User: How does this antibody Fv sit on its target, an NmrA-like domain-containing protein?

Target: MEKSKVLVVGGTGFVGRRIVVASLALGYPTFVLMRPEISLDVDKVQALLSFKAQGARLVEASLDDRARLVAAVRQVDVVVSALSGTHHRSQTVLLQHKLVEAIKEAGNIKELLMLLIFLSVAPVADPSELLR

Starting design: VH: EVQLVQSGAEVKKPGASVKVSCKASGYTFTNYGIHWVRQAPGQGLEWIGYINPGKGKTTYARKFQGRVTMTADTSTSTVYMELSSLRSEDTAVYYCARLELTDDKLSWYWGQGTLVTVSS VL: DVQVTQSPSSLSASVGDRVTITCRSSQSLYQKFFADFLSWYLHKPGKAPQLLIYEVSNRASGVPDRFSGSGSGTDFTLTISSLQPEDFATYYCQQLTYLPWTFGQGTKVEIK

Predicted starting complex, target first:
Amino acid sequence: MEKSKVLVVGGTGFVGRRIVVASLALGYPTFVLMRPEISLDVDKVQALLSFKAQGARLVEASLDDRARLVAAVRQVDVVVSALSGTHHRSQTVLLQHKLVEAIKEAGNIKELLMLLIFLSVAPVADPSELLR
Amino acid sequence: EVQLVQSGAEVKKPGASVKVSCKASGYTFTNYGIHWVRQAPGQGLEWIGYINPGKGKTTYARKFQGRVTMTADTSTSTVYMELSSLRSEDTAVYYCARLELTDDKLSWYWGQGTLVTVSS
Amino acid sequence: DVQVTQSPSSLSASVGDRVTITCRSSQSLYQKFFADFLSWYLHKPGKAPQLLIYEVSNRASGVPDRFSGSGSGTDFTLTISSLQPEDFATYYCQQLTYLPWTFGQGTKVEIK
Repeated sequence: MEKSKVLVVGGTGFVGRRIVVASLALGYPTFVLMRPEISLDVDKVQALLSFKAQGARLVEASLDDRARLVAAVRQVDVVVSALSGTHHRSQTVLLQHKLVEAIKEAGNIKELLMLLIFLSVAPVADPSELLR
Repeated sequence: EVQLVQSGAEVKKPGASVKVSCKASGYTFTNYGIHWVRQAPGQGLEWIGYINPGKGKTTYARKFQGRVTMTADTSTSTVYMELSSLRSEDTAVYYCARLELTDDKLSWYWGQGTLVTVSS
Repeated sequence: DVQVTQSPSSLSASVGDRVTITCRSSQSLYQKFFADFLSWYLHKPGKAPQLLIYEVSNRASGVPDRFSGSGSGTDFTLTISSLQPEDFATYYCQQLTYLPWTFGQGTKVEIK
């Protein structure tokens, strides 16, 4: 039985790295979205090289380039979005919307998992209201 | 198209400092780090360090720690590398570079190089 | 730091010659990631370096078949099977397994 192909968006972030490693360890064919504007700090390059060594594929697409994003999504069965929502929540929601629209256009995705991590600041009961 | 344009050649005496500039164009300056690499006569390329122009974060190779300072000016899309306490073995061509990583490529966009000559 | 050392530092060759350049790492590039991240570049004055080979043996897009790479661990080789006029340049290896990333000192290939 062939395992689902997984595309991870935000794979070099704190949570995203763990998702990529877990997907690879479980034997899923794993693709990591590389946005052209993000990947080249030294620590991010080291993470990407580690992913490649474990068999990941790197797929270039800006979330602002609809056609390339749709092409990337068509290569896989499952999309996991680990885009951060901390200090740039409105930008993150916009990026998530662009991803969702590309998934709808591609038409092939069996599951979309959107991971939103709230960073809690004591003593706030609902940190998302501070980030609006 | 990505371009990195460096300042002109310098001649310095031992003990002086040199500051080399690298002006970037063709991409979003703050999204990519700039690396500095040098090549002394008859030697290979030697990585000096790295700056993230968006955050000002720097990382220097141990050999250069304490003598090198990298800074960025986002208003002019320019990175600077300053090397102090110059010695004759610092004579080299100094390059700024931006790394490119794709699924099938790991390479550099290079500046044209800046010759720094240290002589008495 | 991990050093990579090229041999020879220069060579003279004629069009049609087979050229071999070696790169030796001071420690295994395989151990950290269980893959060798060693690349080869061609560089001509006034031009950006051109990626030829990544991960030891994979040709970059658009690189002619005459370029091949081999090796593992500490010893790596770039081979040009039949040298062409555009191949007279300086060649570099680079390892990206360990920080700081390091380059070979270069091998200049000149017209005989």

Advisor: All structures and binding outcomes here are computed, not measured. Numbering is sequential along each chain; H: and L: mark the binder's heavy and light chains, and unprefixed residues are the target's.

The Fv covers the Val42–Gln54 helix and its flanks. In CDR-H3, H:Leu101 lies against Met34, Leu48 and Leu58, while H:Asp103 forms a salt bridge with Arg57. CDR-H2 hydrogen-bonds to Asp41, and the light chain lines the helix.

User: Does H:L101M gain or lose affinity against this working design?

Advisor: It loses predicted affinity heavily. Methionine replaces the leucine in that hydrophobic patch, and no reliable binding mode emerges. Leucine's branched shape may matter as much as its greasiness.

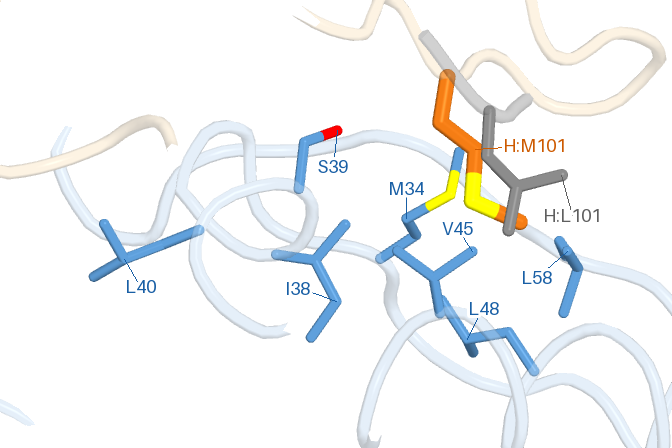
H:L101M by Met34, Leu48 and Leu58, with the old side chain gray, the new orange and target residues blue. Dashes in these pictures mark polar contacts in a single prediction; the text goes by what most predictions agree on, which may be fewer bonds.

User: Does H:G54K/H:E100D/L:Y30L/L:T97S outperform the working design?

Advisor: No, it is predicted to underperform badly, with no settled placement. Originally H:Glu100 sits near Glu60, L:Thr97 grazes Gln46, and the other two make no lasting contact, so the contacts explain little.

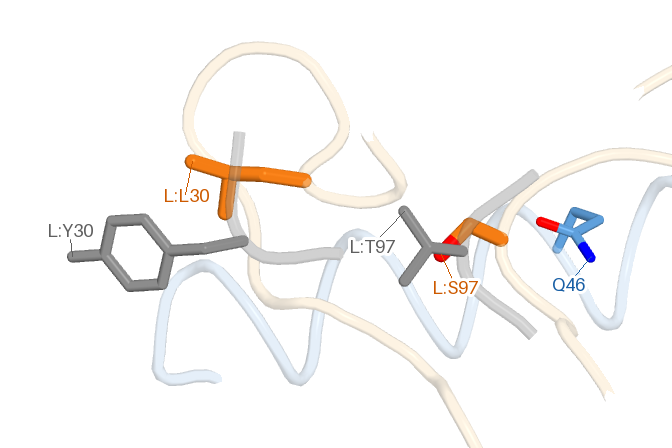
L:T97S and L:Y30L, with Gln46.

User: Summarise the consequence of H:L99F/H:D103I/H:L106I/L:L99W.

Advisor: Greatly reduced predicted binding, and an uncertain complex. Isoleucine cannot keep H:Asp103's salt bridge, and the larger aromatics may crowd Val45 and Val42, where the leucines fit. No single edit can be blamed.

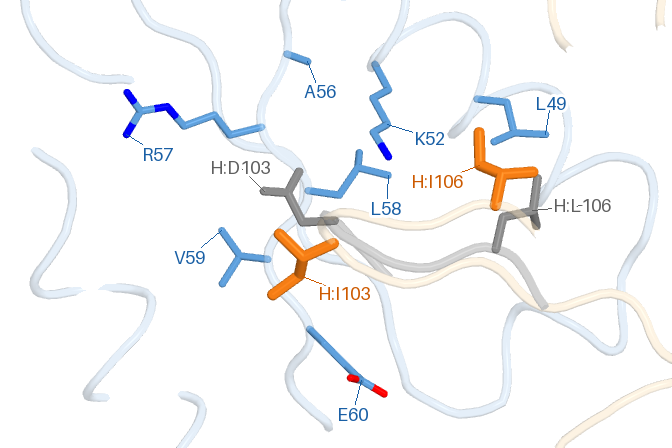
H:D103I and H:L106I, with Leu49, Lys52 and Arg57.

User: Does H:Y32R/H:Y50R/H:E100K/H:L101D make it bind better?

Advisor: No, predicted binding is far worse, without a dependable pose. The tyrosines touching Pro36 and Asp41 are gone, and aspartate would bring charge into H:Leu101's hydrophobic patch, probably at a cost.

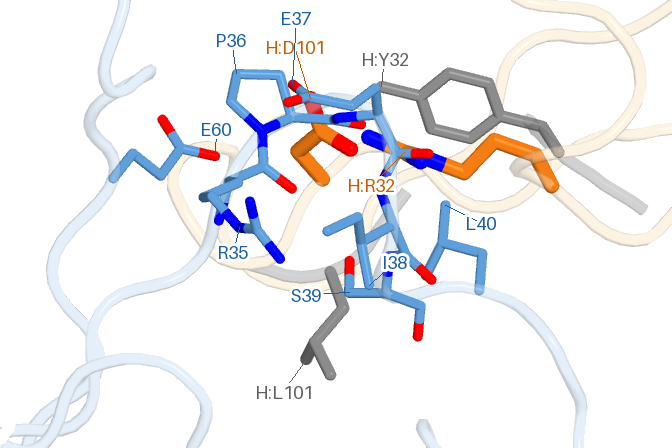
H:Y32R and H:L101D overlaid on the earlier pose, with Pro36, Glu37 and Glu60.

User: What does H:G33Y/H:T102W/L:A35R/L:W101H do?

Advisor: It severely impairs modelled binding, leaving the placement unresolved. Three small residues near Leu40, Met34 and Ala53 become bulky, while L:Trp101 on Val42 and Val45 shrinks. Crowding and lost packing are both plausible.

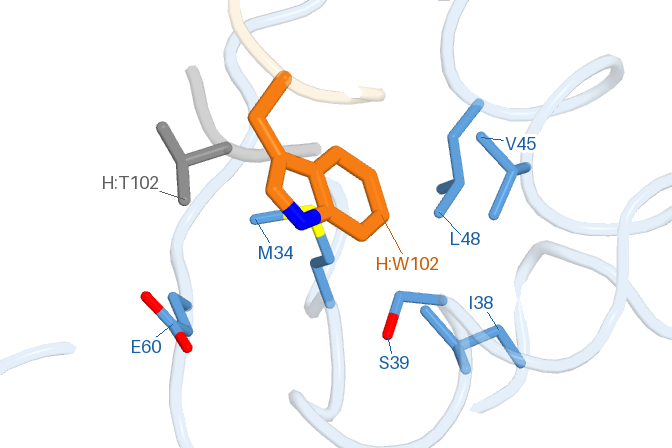
H:T102W, with Met34, Leu48 and Glu60.

User: Does H:G54K/H:E100G/L:K32I/L:N58R gain or lose affinity?

Advisor: It loses a great deal of predicted affinity, and docking is unreliable. Isoleucine lacks the polar tip of L:Lys32, which hydrogen-bonds to Gln46, and glycine may loosen CDR-H3.

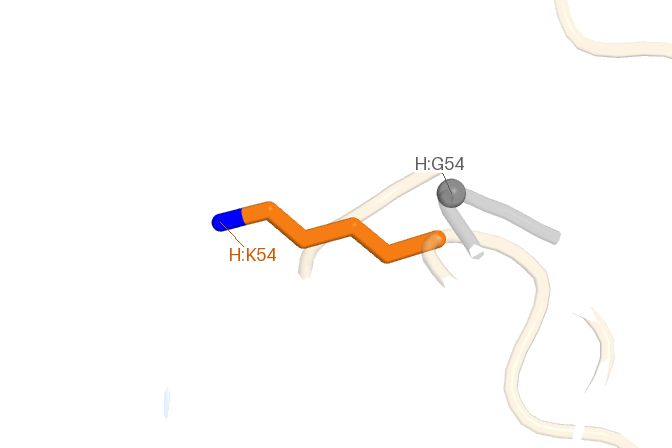
H:G54K overlaid on the earlier pose.

User: Does L:T97S alone outperform the working design?

Advisor: No, it is predicted to underperform. Serine brushes Gln46 just as threonine does, and contacts even appear elsewhere, with Leu40 and Ser50. They do not explain why losing a methyl group hurts.

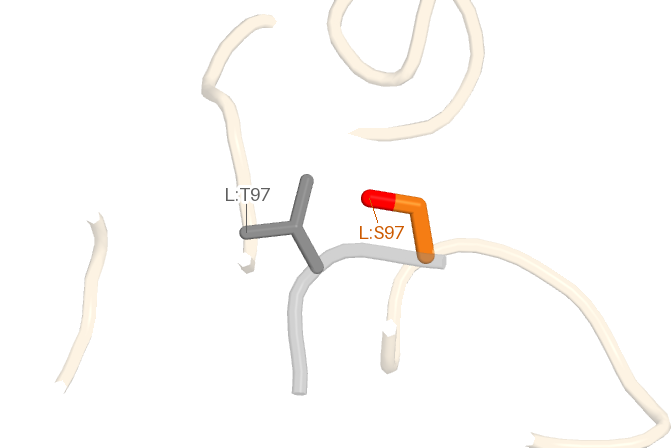
The L:T97S edit up close.

User: Summarise the effect of H:Y50K/H:L99M/H:L101W/L:W101I.

Advisor: Sharply reduced predicted binding, with no convincing pose. All four original residues touch hydrophobic side chains, including Val42, Val45 and Leu48, so reshaping them together probably spoils the fit.

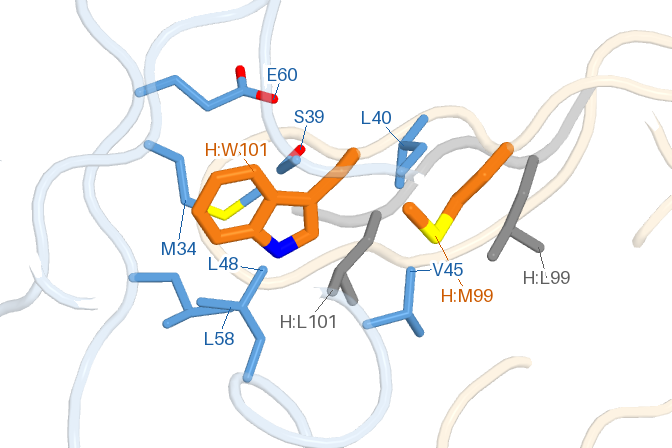
H:L101W and H:L99M overlaid on the earlier pose, with Met34, Val45 and Leu48.

User: Does H:E100V improve binding?

Advisor: No, it is expected to bind far worse. Removing the negative charge near Glu60 should ease repulsion, yet the complex becomes uncertain. Glutamate may support the loop's shape, though the contacts do not show this.

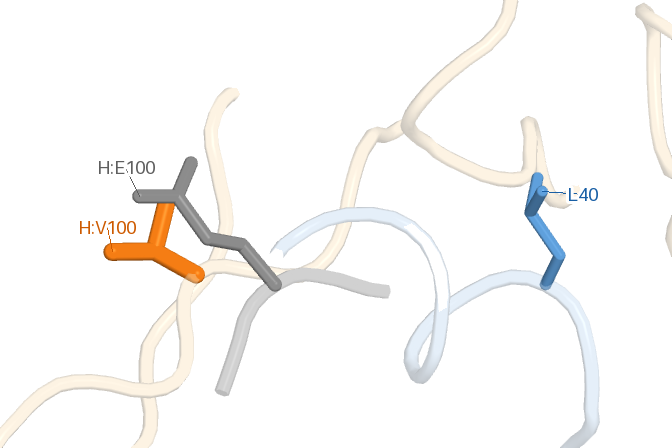
H:E100V, with Leu40.

User: Explain what H:N31D/H:K55Y/H:L99D/H:L101F does.

Advisor: It strongly impairs predicted binding, and no clear pose remains. One aspartate would face acidic Glu37, and another replaces the leucine on Val45. Both look unfavorable, and phenylalanine may also misfit H:Leu101's patch.

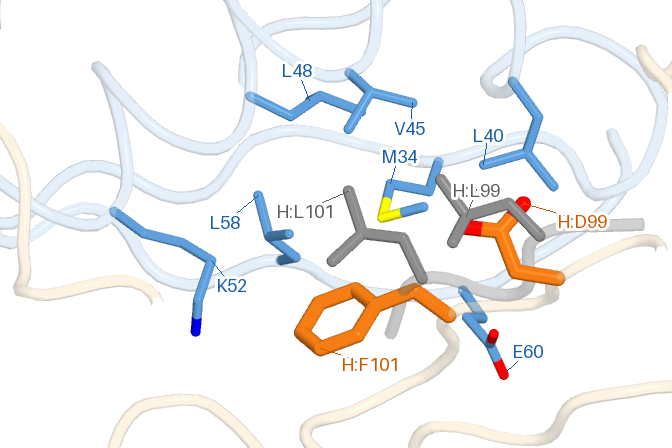
H:L101F and H:L99D overlaid on the earlier pose, with Val45, Leu48 and Leu58.

User: Does H:Y32R/H:D103L/L:F33Q/L:L96G gain or lose affinity?

Advisor: Computed affinity drops steeply, with no trustworthy placement. This step removes both the charge that pairs with Arg57 and the ring resting on Ser50, either of which could contribute.

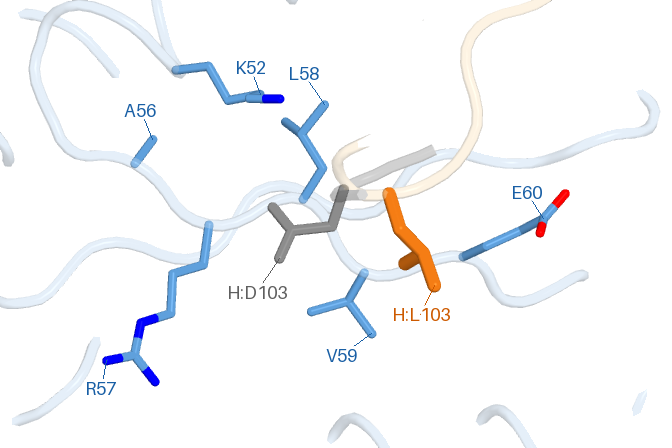
H:D103L, with Lys52, Arg57 and Leu58.

User: Does L:F33Y outperform the working design?

Advisor: No, it falls far short in the predictions. L:Phe33 rests on Ser50, and adding one hydroxyl leaves the pose undetermined. That group may lack room or a hydrogen-bond partner.

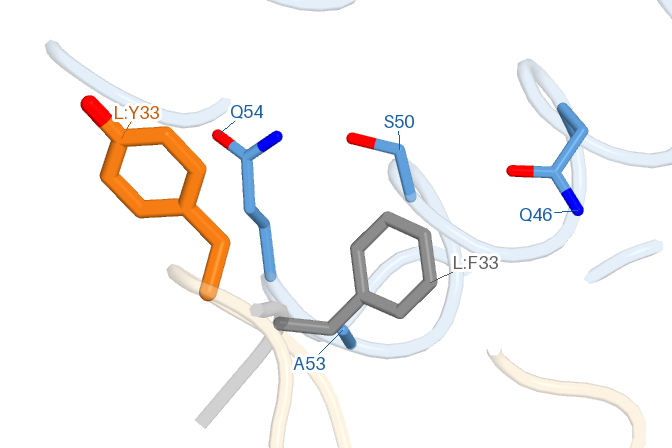
L:F33Y overlaid on the earlier pose, with Ser50, Ala53 and Gln54.

User: Summarise the consequence of H:E100N.

Advisor: Much reduced predicted binding, again without a firm pose. Polar asparagine and nonpolar valine both fail here, suggesting that glutamate contributes something outweighing its closeness to Glu60.

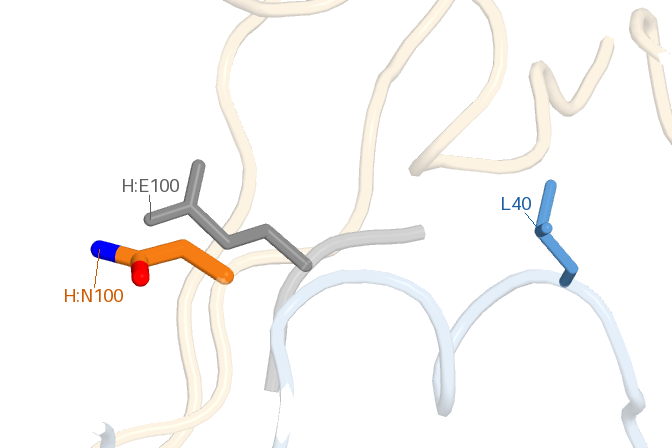
H:E100N, with Leu40.

User: Does L:F37L make it bind better?

Advisor: Yes, predicted binding goes up, and this becomes the working design. In CDR-L1, phenylalanine touches Leu49 and Ala53, whereas leucine touches Gln46 and Leu49. H:Leu101 also reaches Leu49, and L:Phe33 adds contact with Gln46 and a backbone hydrogen bond to Ser50.

The L:Glu55 salt bridge to Lys52 is lost, as is other packing on Ala53 and Val45. The smaller side chain may let the helix settle more favorably overall.

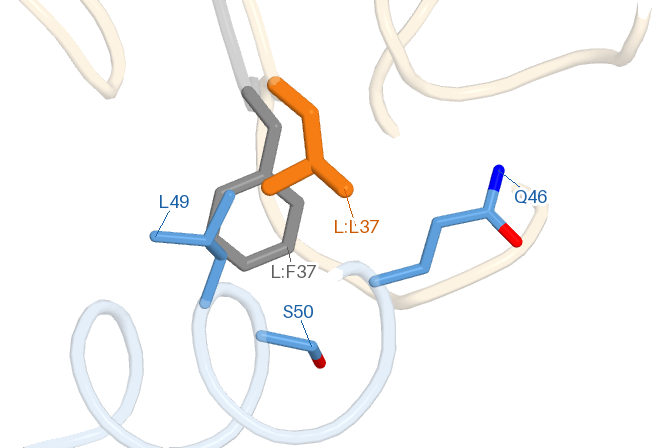
L:F37L with the old binder overlaid on the new pose, beside Gln46, Leu49 and Ser50.

User: What does adding H:D103S/L:Y98H/L:L99I/L:W101S do?

Advisor: It greatly impairs predicted binding, leaving no credible pose. In the working design H:Asp103 pairs with both Lys52 and Arg57, which neutral serine cannot match. Losing tryptophan's bulk against Val42 may add to the damage.

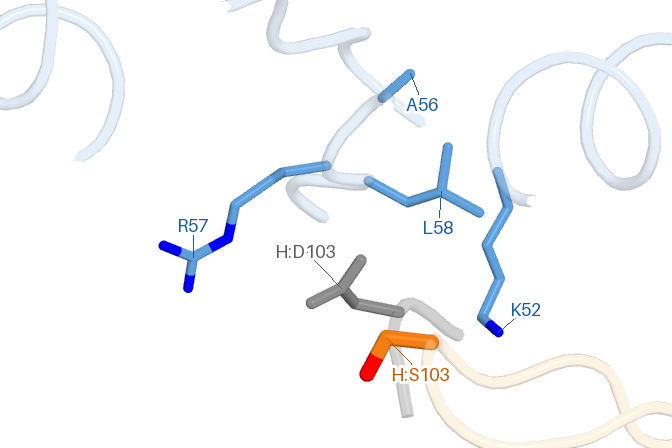
H:D103S, with Lys52, Arg57 and Leu58.

User: Does H:N52S/H:D103T/L:Y54I/L:L99I gain or lose affinity?

Advisor: It loses much of its predicted affinity. H:Thr103 keeps the hydrogen bond to Leu58's backbone but neither salt bridge, and H:Ser52 and H:Tyr50 make no hydrogen bond to Asp41. L:Ile99 still touches Val42. The polar losses probably outweigh gains such as a salt bridge from H:Lys55 to Asp41.

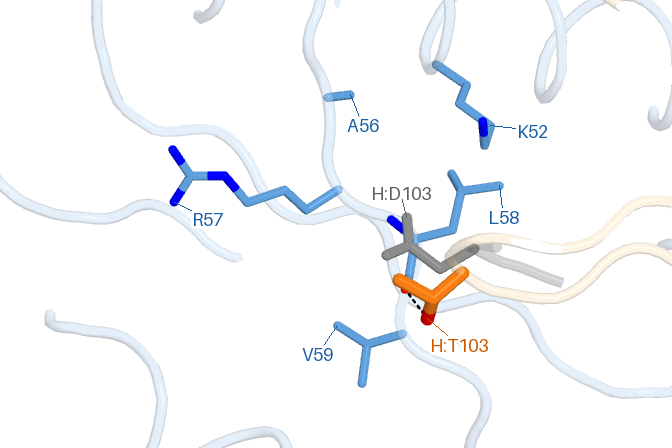
H:D103T, with Lys52, Arg57 and Leu58.

User: Does H:Y32K/L:N58K/L:L96Y/L:T97Y outperform the working design?

Advisor: Yes, it is predicted to outperform it, and all four edits are kept. In CDR-L3, L:Tyr96 trades leucine's backbone hydrogen bond to Gln46 for packing against Leu49, while L:Tyr97 retains threonine's backbone bond to Gln46. H:Lys32 only grazes Glu60, and L:Lys58 sits near like-charged Lys52.

CDR-H2 gains contacts with Ser39 and Asp41, though H:Tyr50 loses its Asp41 hydrogen bond. Covering Leu49 with a ring may help, but no edit is isolated.

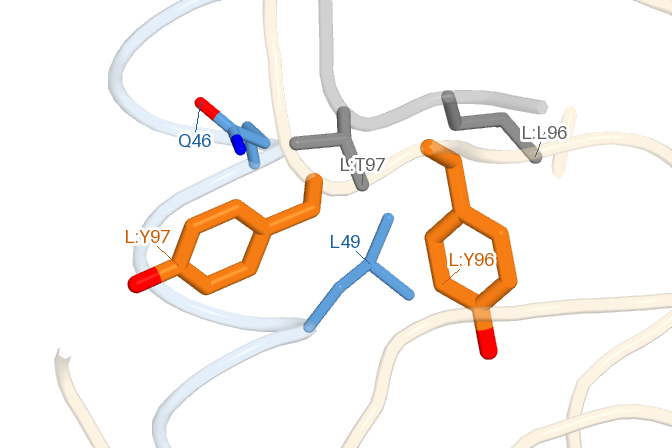
L:L96Y and L:T97Y, with Gln46 and Leu49.

User: Which design is best overall?

Advisor: The one combining L:F37L with H:Y32K/L:N58K/L:L96Y/L:T97Y. Its predicted binding is far better than the start's, and its interface is modelled with confidence.

Final design: VH: EVQLVQSGAEVKKPGASVKVSCKASGYTFTNKGIHWVRQAPGQGLEWIGYINPGKGKTTYARKFQGRVTMTADTSTSTVYMELSSLRSEDTAVYYCARLELTDDKLSWYWGQGTLVTVSS VL: DVQVTQSPSSLSASVGDRVTITCRSSQSLYQKFFADLLSWYLHKPGKAPQLLIYEVSKRASGVPDRFSGSGSGTDFTLTISSLQPEDFATYYCQQYYYLPWTFGQGTKVEIK

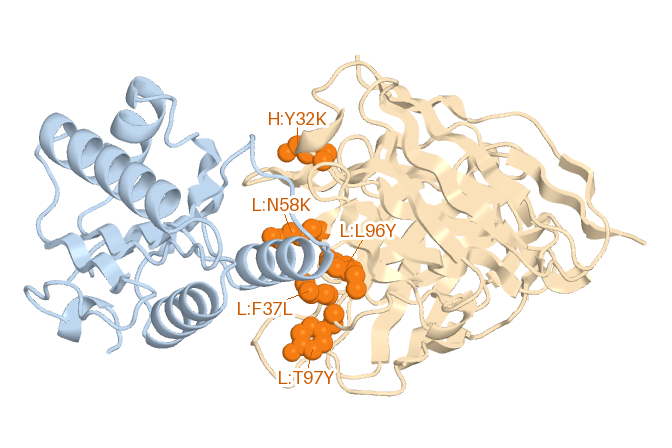
The final complex, with the target pale blue, the binder pale orange and changed side chains as orange spheres.

User: What does this target want from a binder?

Advisor: The predictions favor a hydrophobic center around Leu49, built from leucines at H:99, H:101, H:106 and L:37, plus L:Tyr96 and L:Trp101. Polar anchors flank it: acidic H:Asp103 holds Arg57 and Leu58's backbone, while H:Asn52 and basic H:Lys57 engage Asp41.

Shape appears to matter closely. Single edits favor leucine over phenylalanine at L:37, leucine over methionine at H:101, and phenylalanine over tyrosine at L:33. They also favor keeping H:Glu100 despite its acidic neighbor, and avoiding serine at L:97. Less directly, the combined edits argue against neutralising H:Asp103, shrinking L:Trp101 or putting charge into the hydrophobic center.